Shaping a minibinder against a CRISPR-associated endoribonuclease

The target was a CRISPR-associated endoribonuclease from Alicyclobacillaceae, or possibly one domain of it. Its binding site lay mainly along a helix and a neighboring strand, where hydrophobic side chains sat among charged and polar ones. The binder was a helical protein of 68 residues.

Target sequence: MRCRIEMLPKSPLKLPLHYPEIVQGLIYRMLSDKASSTQLHDHGLRQVGGKPVKLFAYSKLLGKYRIDRNNKTISILGSVDLVVTSALDEMVYDLATSLLKADRISLHGTEMQVRQVQLQSYCGRNTHNQIRLLSPVVTYRTITQPNGKKFTQYYKPGTEEFDTLLRQNLALKANALGWQVTSKDVDLSLIPVNAGAIRERIILFHGSPIHAWDGDFRLQGSTKFIELAWNAGLGGKGSSGFGVFDVFSQGR

Starting binder: MSQKEDEEDIRVMNELKKFVAELIDTLKKKEGKEYANSLMTEILGRIEFLDDAEERRKFLEELKKKYG

All structures and effects on binding were computed rather than measured, and are best taken as plausible estimates. The starting binder served as the working design until a variant improved on it.

Trial 1 made the changes K17Y/D25Y/M40Y. In the binder's first helix, K17 had touched target L100 and hydrogen-bonded to the backbone of target V114, while D25 paired with target K101. M40, in the second helix, had rested against target A96 and T97. The variant was predicted to bind much more weakly. No reliable binding arrangement emerged, perhaps because the bulky rings crowded the interface while removing charged contacts.

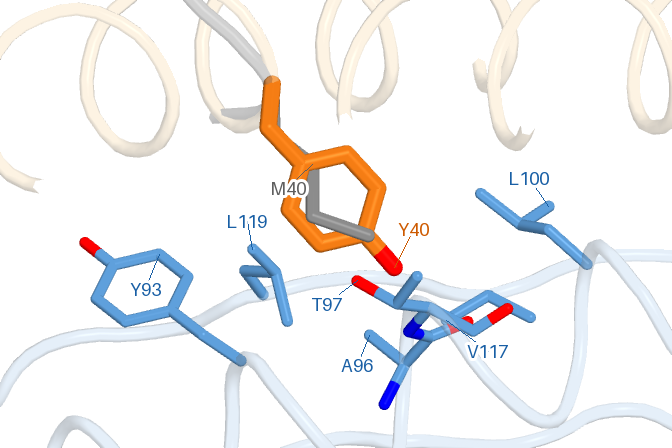
M40Y overlaid on the earlier pose near target A96, T97 and L100, with the old side chain gray, the new one orange and target residues blue. Dashes in these pictures mark polar contacts in a single prediction; the text counts only contacts that most of the models share.

Trial 2, K28H/M40E, replaced a first-helix lysine that formed a salt bridge with target D94, along with the same methionine. The predicted effect was strongly negative, and the binder's placement became uncertain. Burying a carboxylate is costly, which may have compounded the loss of the salt bridge.

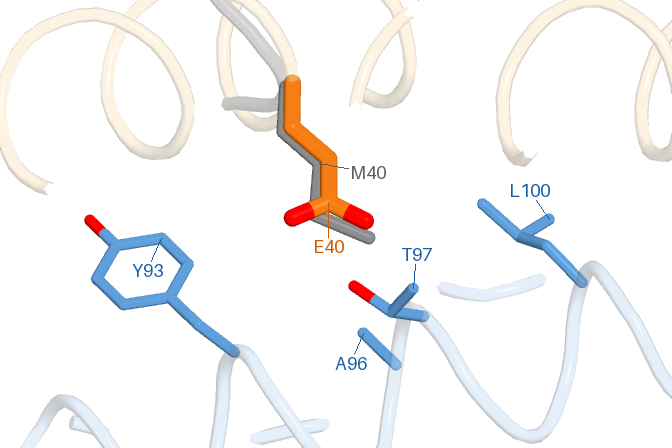
M40E overlaid on the earlier pose, beside target Y93, A96 and T97.

Trial 3 introduced A21G/T41M. Binder A21 had lain against target L100 and K101, and binder T41 had hydrogen-bonded to target Y93. This variant was predicted to bind much more tightly and became the working design. M41 contacted target M1, Y93 and L119, while G21 only grazed the surface. Binder E22 gained a salt bridge to target K101, against which binder D25 now also packed. Glycine may have let the helices settle together, or methionine may have added useful packing.

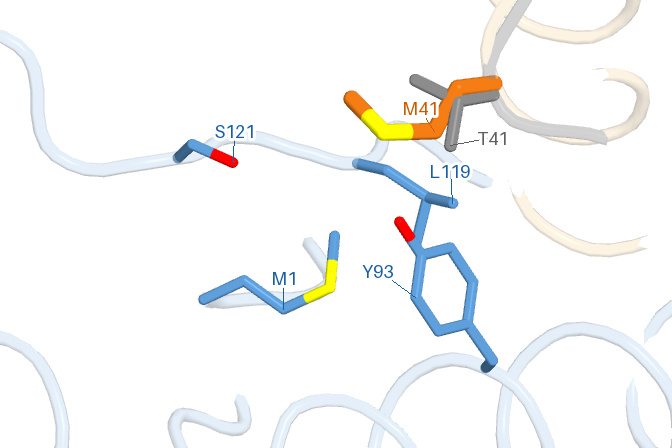
T41M among target M1, Y93 and L119.

In trial 4, K17E/M40Q/E48L, the changes fell on K17, on M40 (now against target Y93), and on second-helix E48, which had hydrogen bonds to target Q116 and Q118. Much weaker binding was predicted, with no dependable pose. Charge reversal at 17, added polarity at 40 and lost side-chain hydrogen bonding at 48 could each have contributed.

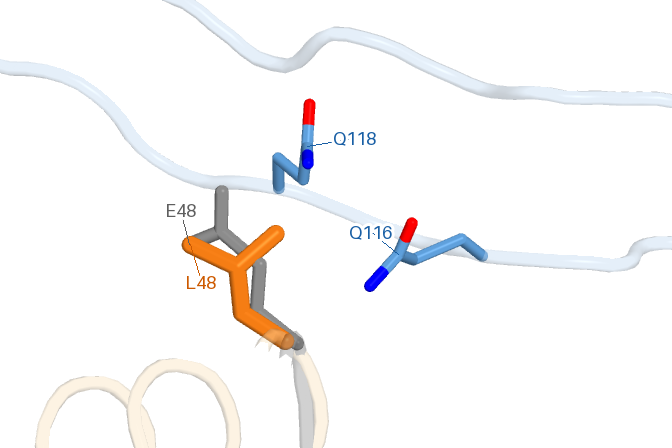
E48L overlaid on the earlier pose, beside target Q116 and Q118.

Trial 5 tested G21T/I47H at two lightly engaged positions, G21 facing the target helix and I47 brushing target Q116. The predicted effect was negative. T21 packed against target L100 and K101, and H47 made a backbone hydrogen bond with target Q118, but the binder shifted. Although new salt bridges formed elsewhere, those from binder K18 and E22 to target D103 and K101 were lost, apparently a poor exchange.

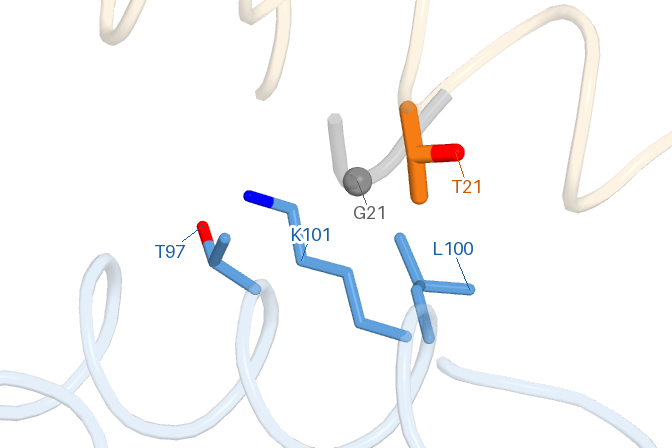
G21T facing target T97, L100 and K101.

Trial 6, E22L/E48H, replaced the glutamates that engaged target K101 and the target strand. Predicted binding was essentially unchanged, and the working design was kept. L22 still lay against target K101, and H48 still hydrogen-bonded to target Q118, suggesting that neither negative charge was essential.

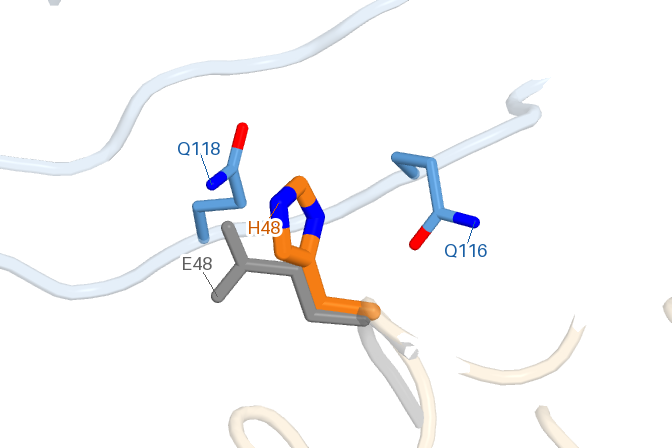
E48H beside target Q116 and Q118.

Trial 7 combined M40V/E48R, altering the residues that met target Y93 and Q118. The variant was predicted to bind far more weakly and could not be placed with confidence. Valine is short and branches near the backbone, so it may have suited both helix and interface poorly, though the long, positive arginine could also have been responsible.

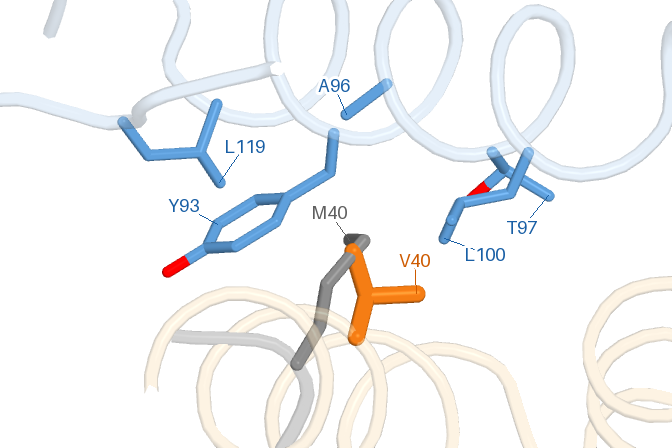
M40V among target Y93, A96, T97 and L100.

Trial 8 made K17V/V20R. Both binder positions faced target L100, with K17 packed against it and V20 in glancing contact. A large negative effect was predicted, and no clear pose remained. Valine could not supply lysine's hydrogen bond to target V114, and arginine probably brought unwelcome bulk and charge to a hydrophobic spot.

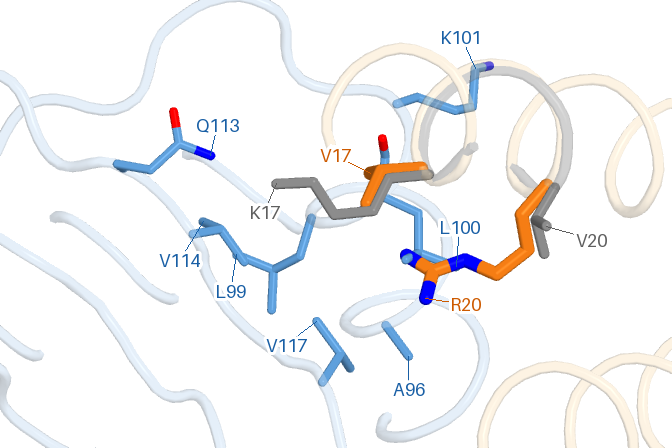
K17V/V20R overlaid on the earlier pose, near target L100 and V114.

Trial 9, I10N/K17L/D25N, changed K17 again, together with I10, which skimmed target Q113, and D25, which now bridged target K34 and K101. Binding was predicted to be much weaker, without a trustworthy placement. Leucine kept hydrophobic bulk and asparagine kept aspartate's shape, so the missing charged groups were a plausible cause.

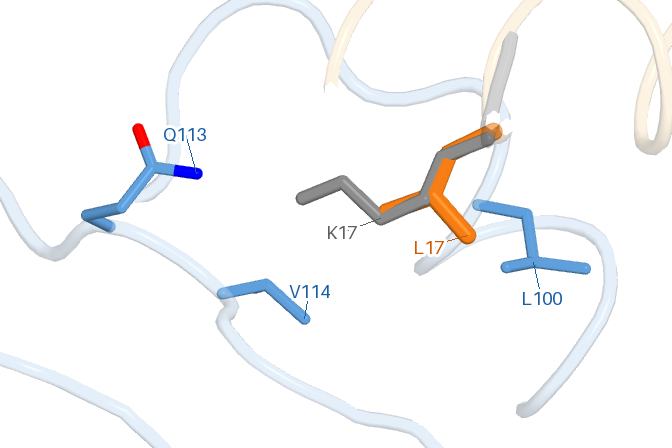
K17L overlaid on the earlier pose, near target L100, Q113 and V114.

Trial 10 tried I10D/K18R, replacing that peripheral isoleucine and the lysine paired with target D103. The predicted effect was neutral, and neither change was retained. R18 preserved the salt bridge, while binder D10 paired with target K10 and hydrogen-bonded to target Q113. These gains may have been canceled as binder N14 lost its bond to target Q113 and binder D25 its bridge to target K34.

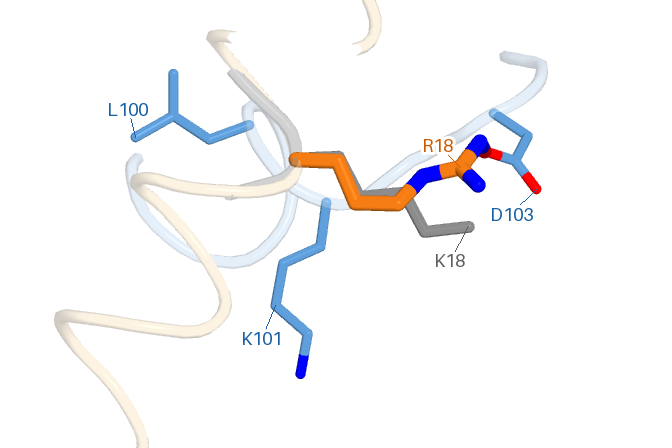
K18R near target L100, K101 and D103.

Trial 11, M13L/M41T, exchanged two methionines, one against target R115 and the other against target M1, Y93 and L119. The variant was predicted to bind more tightly, and both changes were carried forward. L13 kept the contact with target R115, whereas the restored T41 made only faint contact and binder E22 lost its salt bridge. The contacts did not explain the gain, but the methionine from trial 3 was evidently dispensable here.

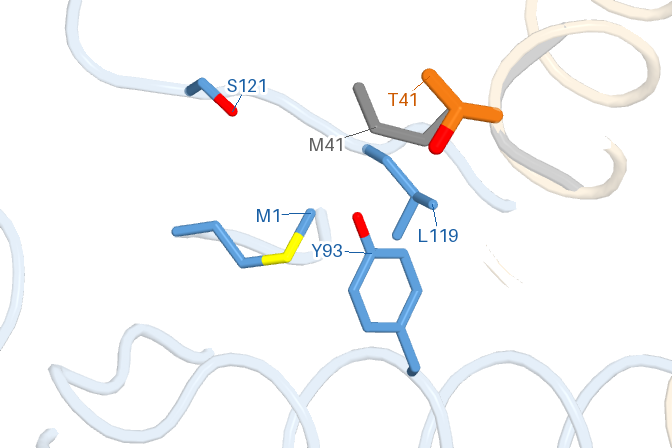
M41T among target M1, Y93 and L119.

Trial 12 applied N37D/M40Q to the second helix. Both old residues had leaned on target Y93, and N37 had also hydrogen-bonded to target E90. The predicted effect was strongly negative, leaving the pose unresolved. Aspartate may have repelled target E90, while glutamine made a hydrophobic contact more polar.

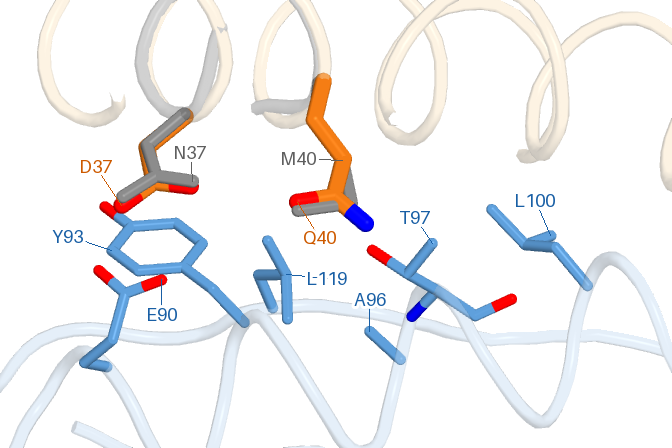
N37D/M40Q overlaid on the earlier pose, near target E90 and Y93.

Trial 13, E22W/N37F, put aromatic rings in place of the glutamate lying against target K101 and that same asparagine. This variant was predicted to bind more weakly. W22 scarcely reached target K101, and F37 packed against target E90 and Y93 without the hydrogen bond. New contacts from binder K33 and M40 apparently did not compensate.

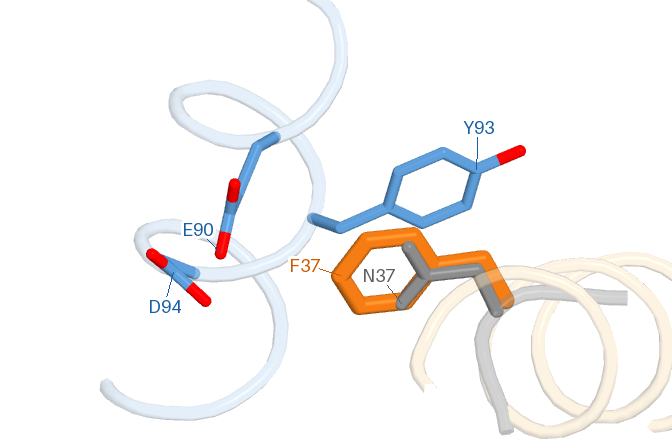
N37F beside target E90, Y93 and D94.

Trial 14 introduced D25E/N37D/T41D. Binder D25 had paired with target K34 and K101, N37 had bonded to target E90, and T41 had brushed target Y93 and L119. Far weaker binding was predicted, with no convincing arrangement of the complex. Added negative charge near target E90 and the hydrophobic surface was a likely burden, although lengthening residue 25 may also have mattered.

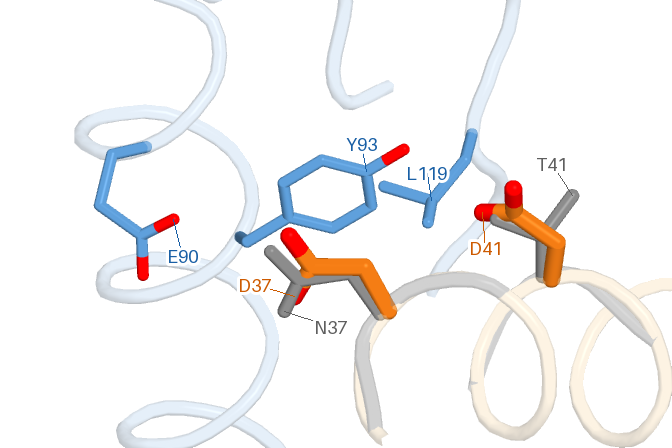
N37D/T41D overlaid on the earlier pose, near target E90, Y93 and L119.

Trial 15 made D6K/M40L/D51E. M40 had rested on target Y93, while first-helix D6 and loop residue D51 had no lasting contact with the target. The predicted effect was positive, and this became the working design. L40 stayed against target Y93, binder D9 gained a salt bridge to target R115, and binder I24 and L44 gained packing against target T97 and V117, respectively. Leucine, hydrophobic and favorable in helices, may have seated the interface better. K6 and E51 still made no steady contact, but could have helped indirectly.

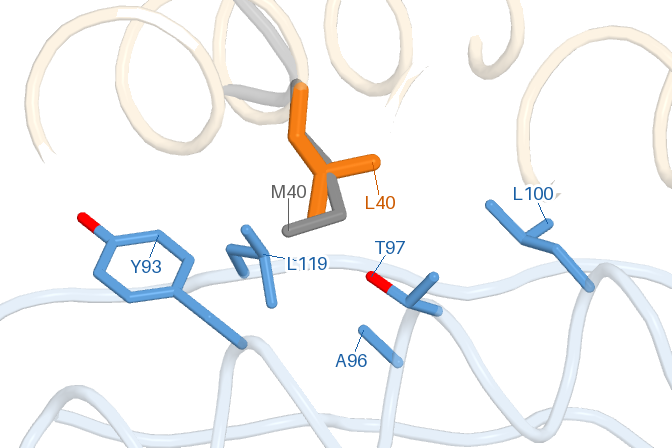
M40L among target Y93, A96, T97 and L119.

Trial 16, G21S/N37L, altered the glycine facing the target helix and the asparagine bonded to target E90. The variant was predicted to bind much more weakly, and its position was uncertain. Leucine's side chain could not form the hydrogen bond, and even serine may have hindered close approach at position 21.

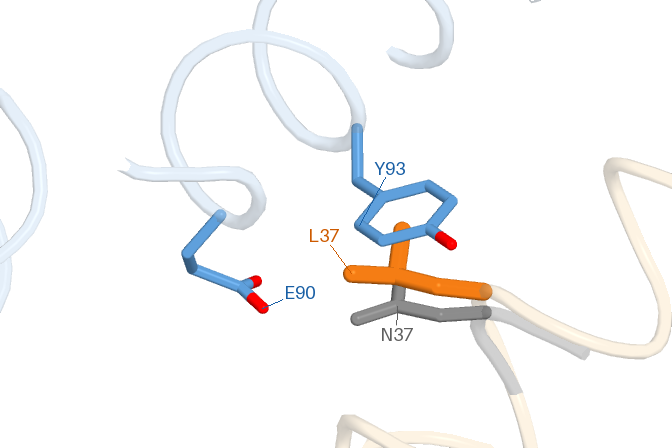
N37L overlaid on the earlier pose, beside target E90 and Y93.

Trial 17 tested I10Y/G21F/E22Y. All three old residues had made only light contact: I10 with target Q113 and R115, G21 with target T97, L100 and K101, and E22 with target K101. The predicted effect was large and negative. No reliable pose was found, possibly because phenylalanine could not fit where glycine had been; light contact need not mean spare room.

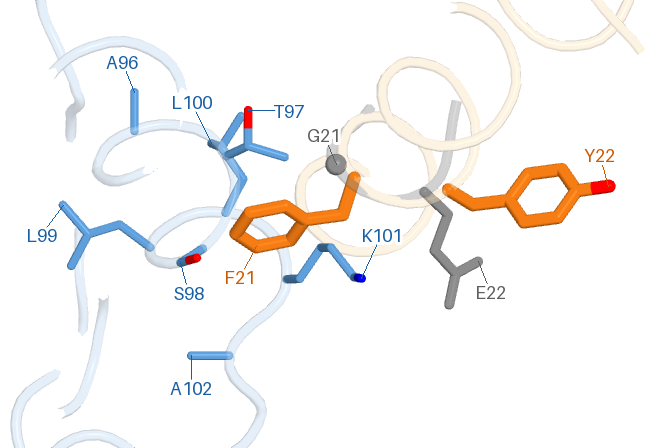
G21F/E22Y overlaid on the earlier pose, against target T97, L100 and K101.

Trial 18, K18W/R56W, replaced the lysine paired with target D103 and a third-helix arginine close to the similarly charged target R115. Much weaker binding was predicted, with no well-defined placement. Any relief from charge repulsion was presumably outweighed by the lost salt bridge or the bulk of the tryptophans.

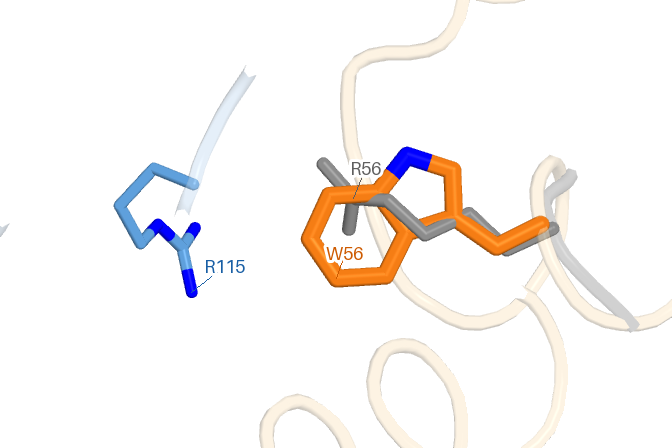
R56W overlaid on the earlier pose, beside target R115.

The best design was therefore that of trial 15. It differed from the start by D6K/M13L/A21G/M40L/D51E and was predicted to bind much more tightly, with a confidently modelled interface.

Final binder: MSQKEKEEDIRVLNELKKFVGELIDTLKKKEGKEYANSLLTEILGRIEFLEDAEERRKFLEELKKKYG

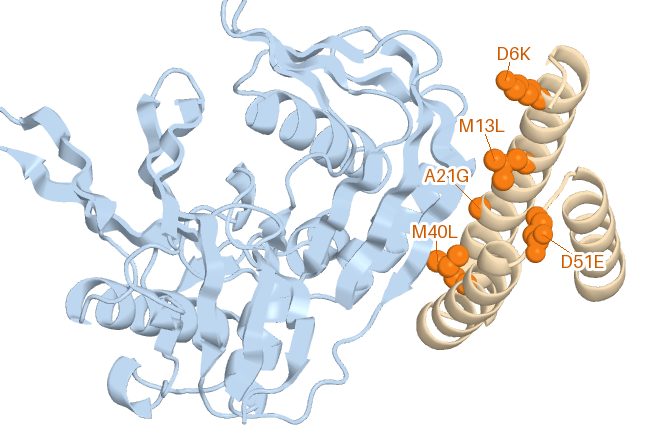
The final complex, with the target pale blue, the binder pale orange and side chains that differ from the start as orange spheres.

Because changes were always made in groups, preferences at single positions remained inferences. The predictions favored a hydrophobic center in which binder V20, I24, L40 and L44 covered target Y93, T97, L100, V117 and L119, with glycine at binder position 21 and leucine at 13. Around it they favored complementary charges: binder D9 opposite target R115, lysine or arginine at 18 opposite target D103, D25 between target K34 and K101, and K28 opposite target E90 and D94. Hydrogen bonds completed the interface, from binder K17 to the backbone of target V114, from N37 to target E90, and from glutamate or histidine at 48 to target Q118.

Binder positions 10, 22 and 41 tolerated some variety. The predictions disfavored variants that replaced K17 or N37, enlarged residue 21, put polar, aromatic or beta-branched side chains at 40, or brought new charge into the hydrophobic center.